# Fitting a nanobody to a helical face of a STAS/SEC14 protein

A surface that mixes hydrocarbon with charge poses a difficult chemical problem. Nonpolar side chains gain from being covered, while charged ones pay for losing water unless they find a partner. The largely helical site considered here, on a STAS/SEC14 domain-containing protein from Corallococcus, presents both kinds.

Target sequence, which may be a single domain of the protein: MAVLREWVFGTQRVSLEDSDILWIKVRGAFSETDVRELVDLFHELEAGPDKPLYLVADLSTSEGLSVAPRKYLAKHLSPTWFRAVCFFGAKRTHREVLRALVAVVNFTSGTRVEAEFVDSEARARAWLESHRRRQQAAPR

Starting binder, a 113-residue nanobody: DVQLVESGGGLVQPGGSLRLSCAASESIFSGHYMAWYRQGPGEQRELVAVIFADGLPFYADSVKGRFTISRDNAKNMVYLLMSNLRPEDTAVYYCNRDPNLPWGQGTQVTVSS

The predicted pose of the binder on its target:
């Protein structure tokens, strides 16, 4: 598989697939600096209602989010950037932090980001393909 | 099956204070974020504050600086300390984790002179 676009933020690896799927491999703690760079990347990619992105995060080696990065994400994420979000491999405690962040982001915006939690990359890809099919159900 | 019980509401004058309490079942509370919602007359239910399992709080702009959410994990309790209350804070207040879960009865807060 050829990765056409790739970024590294600290220990995190980010890649873009099919121009609309952003993959994040999280290693260790996702620092405030790392979340700032991620937010800047969404701006660089011009994410928004005309060009929403899928976000798929591998959390199998994550140590979670501390207070500072949580506050930054809650303030700066726009739900309009996302077609949908999928997380995989997270510990239970980390999943609950992410559920809380999704709730915070959704209530400040009035838009609901669809977020799914699965246990493997294979299940994340299957979910992504299923979601893409539902979005493509033709209105004709 | 009573899984969420809100209390502490009442009638107060503008500028007054109230402390709301929420007793939650362990299955709803333990290890989960919790939130307070409110529903004013003729309005949709809206989120007021969120508290992460580790105690980090977030607030709606309309209440920031006036309300304080807190939790007691040993007792499965969530609290909302409301200060400098305004007539627009009049509502039934609910605690919950997820708006798709069953709601409690709520507790009425009325701010009137």

All structures here are computer models, and every effect on binding is predicted from those models rather than measured. Residues are numbered sequentially along each chain, not by an antibody scheme. Each trial makes one or more swaps in the parent sequence, the leading nanobody at that point.

At the start, the binder's CDR1 loop places H32 against target E96 and Y33 against target R99, A100 and A103. In CDR2, binder V50, F52, L56 and F58 cover mostly nonpolar surface, and binder D54 pairs with target R70. Framework residue L47 rests on target F107.

## Trial 1: P99Y

The swap P99Y, in CDR3, leaves predicted binding essentially unchanged. The proline has no consistent contact with the target, whereas the tyrosine reaches target R112 in a loop. Aromatic rings can lie favorably against arginine, but this added contact brings no evident gain. The parent sequence keeps P99.

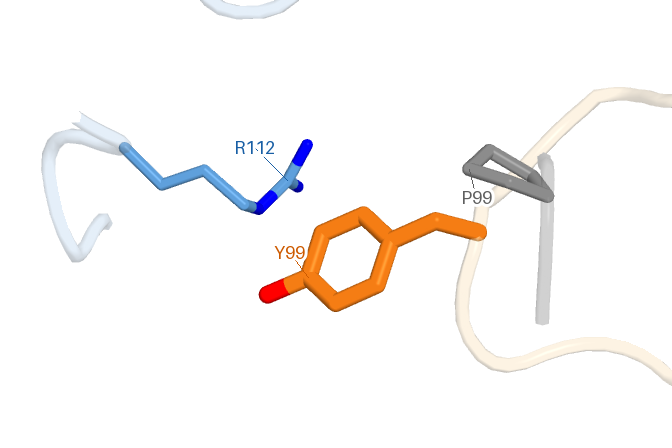
The P99Y swap near target R112, with the old side chain in gray, the new one in orange and target residues in blue. Here and below, any dashes link polar atoms that lie close in one sampled model; the text counts only contacts that most of the models share.

## Trial 2: L56G and F58Y

Together, the CDR2 swaps L56G and F58Y are predicted to diminish binding sharply. Binder L56 lies against target V67 and R70, which glycine, lacking a side chain, only grazes. Binder F58 meets target K71, A74 and V104, but the more polar tyrosine retains only V104.

Elsewhere, binder F52 loses target L101, while binder Y37 and P99 gain target F107 and binder L47 gains target V104. These additions apparently cannot make up for the nonpolar cover lost in CDR2, though neither swap can be blamed separately. Both are discarded.

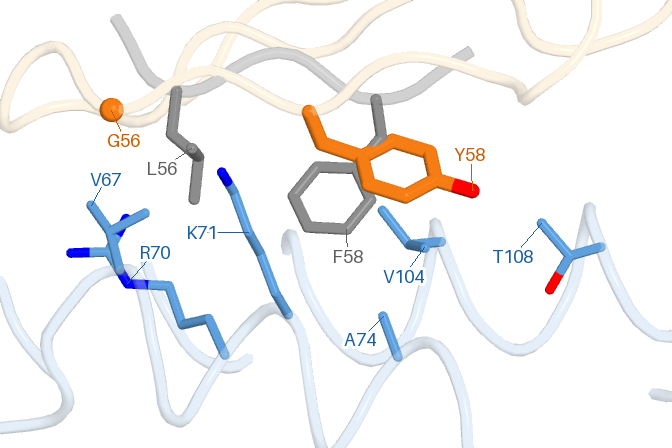
L56G and F58Y, shown with target V67, R70, K71, A74, V104 and T108.

## Trial 3: F52I

With F52I alone, the nanobody is a much poorer predicted binder. The phenylalanine spans target R70, V97, A100 and L101, linking two helical stretches. With isoleucine, the model no longer settles on a reliable binding arrangement. Both residues are hydrophobic, so the size and flat shape of the ring probably matter. F52 stays.

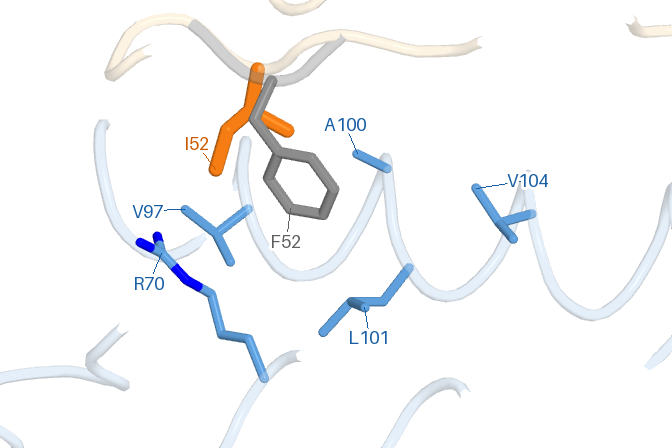
F52I among target R70, V97, A100, L101 and V104.

## Trial 4: H32R and V50L

The pair H32R and V50L is expected to enhance affinity. Binder H32 forms a hydrogen bond to target E96, and arginine turns this into a salt bridge while still lying against the glutamate. At binder position 50, valine touches target V104 and F107, whereas the longer leucine touches target A100 and V104.

Either better charge pairing or a closer nonpolar fit could account for the gain, and the trial does not separate them. Both swaps enter the parent sequence.

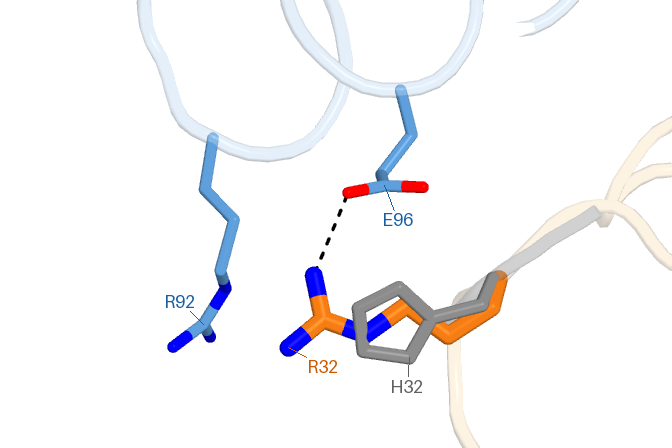
H32R beside target R92 and E96.

## Trial 5: Y33D, L50T, L56I and F58V

Combining Y33D, L50T, L56I and F58V is expected to reduce affinity greatly. The variant cannot be placed on the target with confidence, so only the parent's contacts offer clues. Aspartate puts a charge where a ring covers target R99, A100 and A103, and threonine brings a hydroxyl to the position facing target A100 and V104. The other swaps reshape the side chain beside target V67 and R70 and shrink the one beside target A74 and V104. Any of these could contribute, and none is kept.

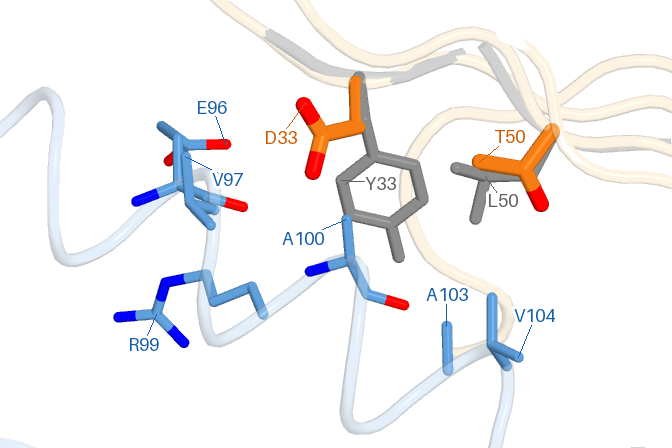
Y33D and L50T near target E96, R99, A100, A103 and V104, with the variant superimposed on the parent's pose.

## Trial 6: D54S

The single swap D54S is predicted to diminish binding severely. Binder D54 forms a salt bridge with target R70, and the serine variant has no dependable docked structure. Serine can make hydrogen bonds, but it is shorter and uncharged. The likely lesson is that this arginine, also flanked by binder F52 and L56, needs a well-placed counter-charge. The parent sequence retains D54.

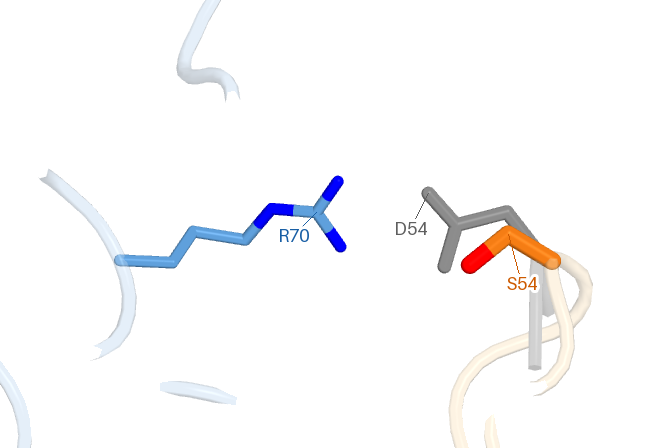
D54S beside target R70, with the variant superimposed on the parent's pose.

## Trial 7: G31S, R32L, F52P and P99Y

A variant carrying G31S, R32L, F52P and P99Y is a far poorer predicted binder. Its position on the target is uncertain. Leucine cannot reproduce the salt bridge from binder R32 to target E96, and proline removes the F52 ring while constraining the backbone. These are plausible causes, especially given Trial 3. Binder G31 only brushes target E96, and P99Y is neutral in Trial 1, but their effects here cannot be isolated. The parent sequence stands.

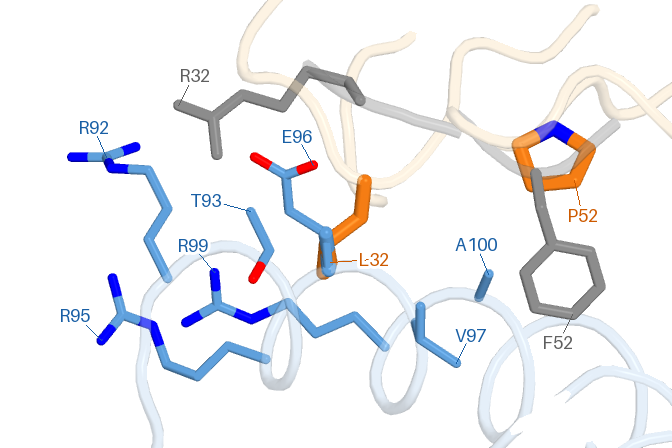
R32L and F52P, with target residues including R92, E96, V97, R99 and A100.

## Trial 8: F58I

On its own, F58I is predicted to boost binding. In the current parent, the phenylalanine touches target A74 and V104, and isoleucine touches the same residues, so the contacts do not explain the gain. A compact, branched side chain may fit this small nonpolar patch more comfortably than a ring. I58 joins the parent sequence.

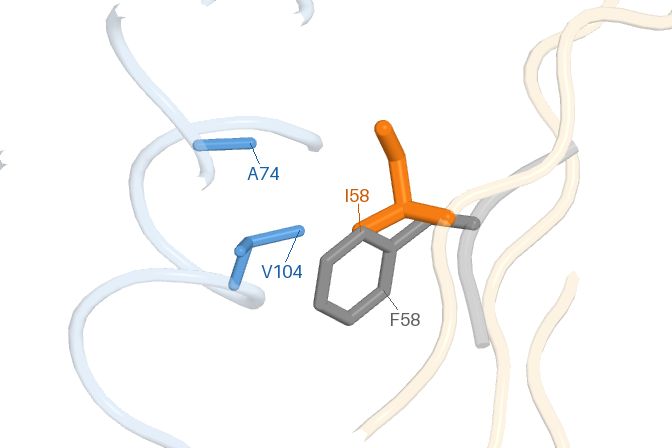
F58I facing target A74 and V104.

## Trial 9: Y33F

Removing a hydroxyl through Y33F makes little difference to expected affinity. Both rings lie against target R99, A100 and A103, and both residues make a backbone hydrogen bond to target E96. Phenylalanine also rests against that glutamate, and binder L47 picks up target T108. The hydroxyl appears dispensable, but with no clear gain the parent sequence keeps Y33.

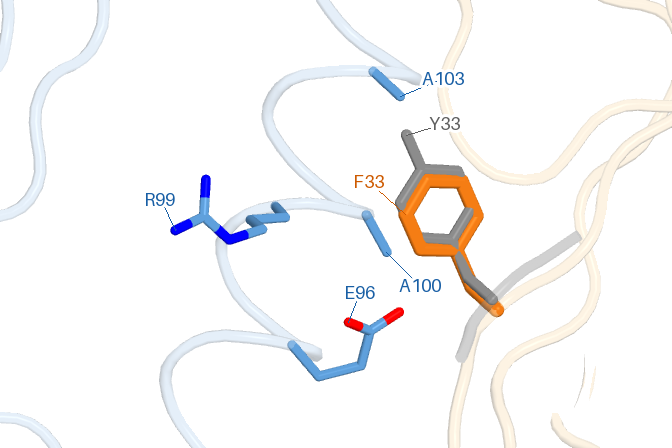
Y33F alongside target E96, R99, A100 and A103.

## Trial 10: Y33V and L56F

Introducing Y33V with L56F is expected to reduce affinity substantially. No convincing complex emerges. Valine is probably too short to cover target R99, A100 and A103 as a ring does, while phenylalanine may crowd the place that leucine occupies beside target V67 and R70. Either mismatch could be responsible, and both swaps are dropped.

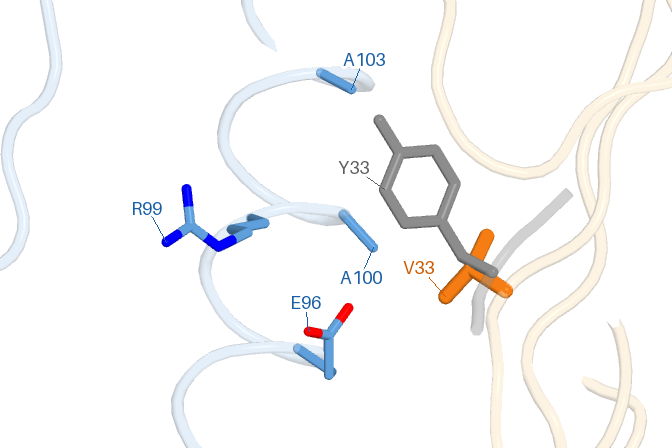
Y33V with target E96, R99, A100 and A103.

## Trial 11: Y33M, D54E, I58G and N100W

The swaps Y33M, D54E, I58G and N100W yield a much poorer predicted binder. The model cannot place it reliably. Methionine replaces a rigid ring with a flexible chain, and glutamate keeps the charge facing target R70 but extends its reach. Glycine removes the side chain covering target A74 and V104. Tryptophan replaces binder N100, a CDR3 residue that hydrogen-bonds to target R112 in this parent. With so much altered, the trial cannot show whether any one swap is tolerable. None is carried forward.

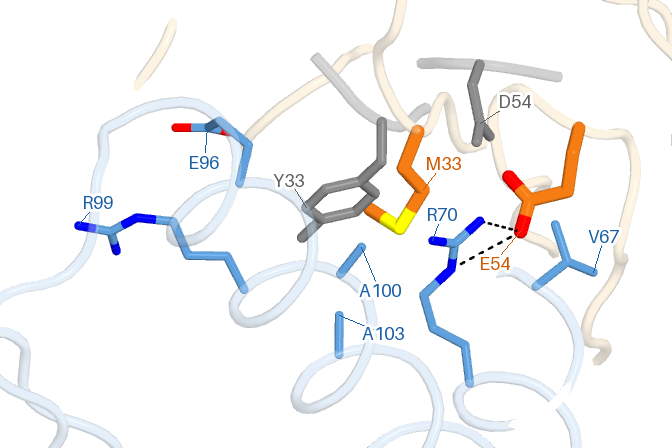
Y33M and D54E, shown with target V67, R70, E96, R99, A100 and A103.

## Trial 12: G31E, F52L, I58F and N100Y

Taken together, G31E, F52L, I58F and N100Y are predicted to diminish binding greatly. The variant's binding geometry is unresolved. F52L removes the ring from target V97, A100 and L101, and I58F reverses the favorable swap of Trial 8. G31E may bring a like charge toward target E96, while N100Y gives up the asparagine that bonds to target R112. The loss may have several sources, and the parent sequence is unchanged.

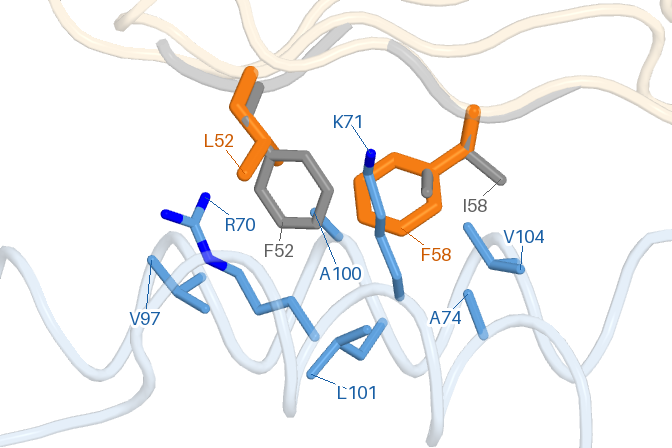
F52L and I58F near target R70, A74, V97, A100, L101 and V104, with the variant superimposed on the parent's pose.

## Trial 13: S30R, G31K, Y33F and P99Y

The combination of S30R, G31K, Y33F and P99Y is a better predicted binder. Binder R30 lightly touches target R92, where serine has no consistent contact. Binder K31 grazes target R92 and E96, where glycine grazes only E96. Binder F33 keeps the ring against target R99, A100 and A103, although the backbone hydrogen bond to target E96 disappears.

Binder Y99 now lies against target N106, F107 and R112, whereas proline merely skims R112. Elsewhere, binder R97 gains a salt bridge to target E96, and the backbone of binder L47 hydrogen-bonds to that of target F107.

Y33F and P99Y are each neutral alone in earlier parents. The gain may therefore come from the new basic residues, or from a slight repositioning that lets the tyrosine cover more surface. No single swap can take the credit, and all four enter the parent sequence.

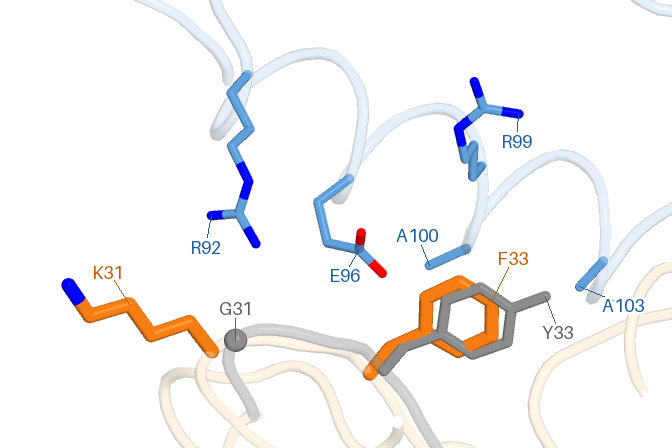
Y33F and G31K near target R92, E96, R99, A100 and A103.

## Trial 14: L56R and Y99D

Pairing L56R with Y99D is expected to reduce affinity steeply. The modeled complex becomes unreliable. Binder L56 sits against target V67, R70 and K71, so arginine would bring positive charge beside two basic residues. Aspartate might in principle pair with target R112, but it cannot replace the ring's cover of target N106 and F107. Either change could explain the loss, and neither is retained.

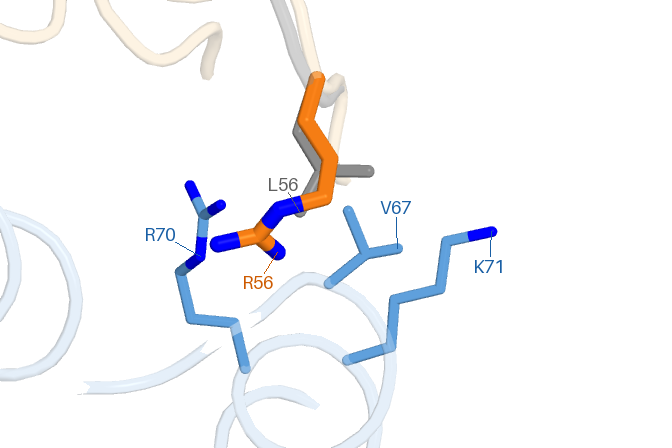
L56R near target V67, R70 and K71, with the variant superimposed on the parent's pose.

## Trial 15: F33L and F52W

With F33L and F52W, the nanobody is a far poorer predicted binder. It has no well-defined placement on the target. Leucine offers less flat surface to target R99, A100 and A103, while tryptophan may be too large for the space bounded by target R70, V97, A100 and L101. Their effects cannot be separated, and the parent sequence keeps both phenylalanines.

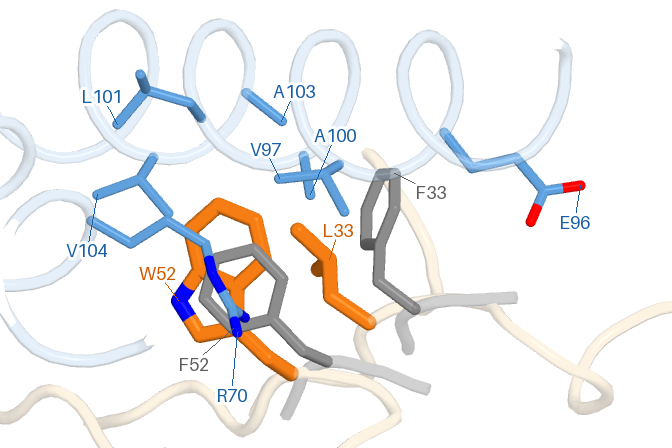
F33L and F52W, with target R70, E96, V97, A100, L101 and A103.

## The resulting design

The best design overall comes from Trial 13 and carries S30R, G31K, H32R, Y33F, V50L, F58I and P99Y. It is a far better predicted binder than the starting nanobody, and its interface is modeled with confidence.

Final sequence: DVQLVESGGGLVQPGGSLRLSCAASESIFRKRFMAWYRQGPGEQRELVALIFADGLPIYADSVKGRFTISRDNAKNMVYLLMSNLRPEDTAVYYCNRDYNLPWGQGTQVTVSS

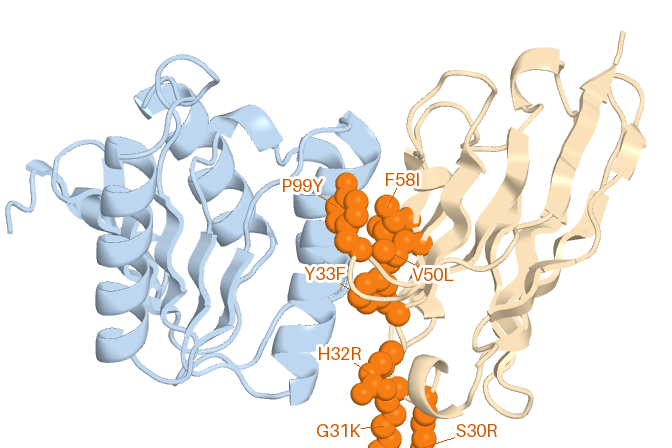
The whole final complex, with the target in pale blue, the binder in pale orange and side chains that differ from the start as orange spheres.

## What this target asks of a binder

The predictions favor closely fitted nonpolar side chains with specific charge pairs around them. The clearest preferences, each tested by a single swap, are phenylalanine at binder position 52 against target R70, V97, A100 and L101, aspartate at 54 opposite target R70, and isoleucine over phenylalanine at 58 beside target A74.

Evidence drawn mostly from combined swaps favors an aromatic ring at binder position 33 over target R99, A100 and A103, leucine at 50 against target A100, and leucine at 56 beside target V67, R70 and K71. Target F107 is covered by binder Y99 together with the framework residues Y37, L47 and W103, although the tyrosine at 99 shows no benefit when introduced alone.

Target E96 appears to suit a basic partner. In the final model, binder R97 supplies the salt bridge, while binder R32 rests against the glutamate but also lies close to the like charge of target R92. More positive charge there is therefore not necessarily helpful.

The predictions argue against removing the charge at binder position 54 or replacing the ring at 52, even with another hydrophobic residue. Less directly, they also discourage nonaromatic residues at 33, glycine at 56 or 58, and positive charge at 56 beside the target's R70 and K71.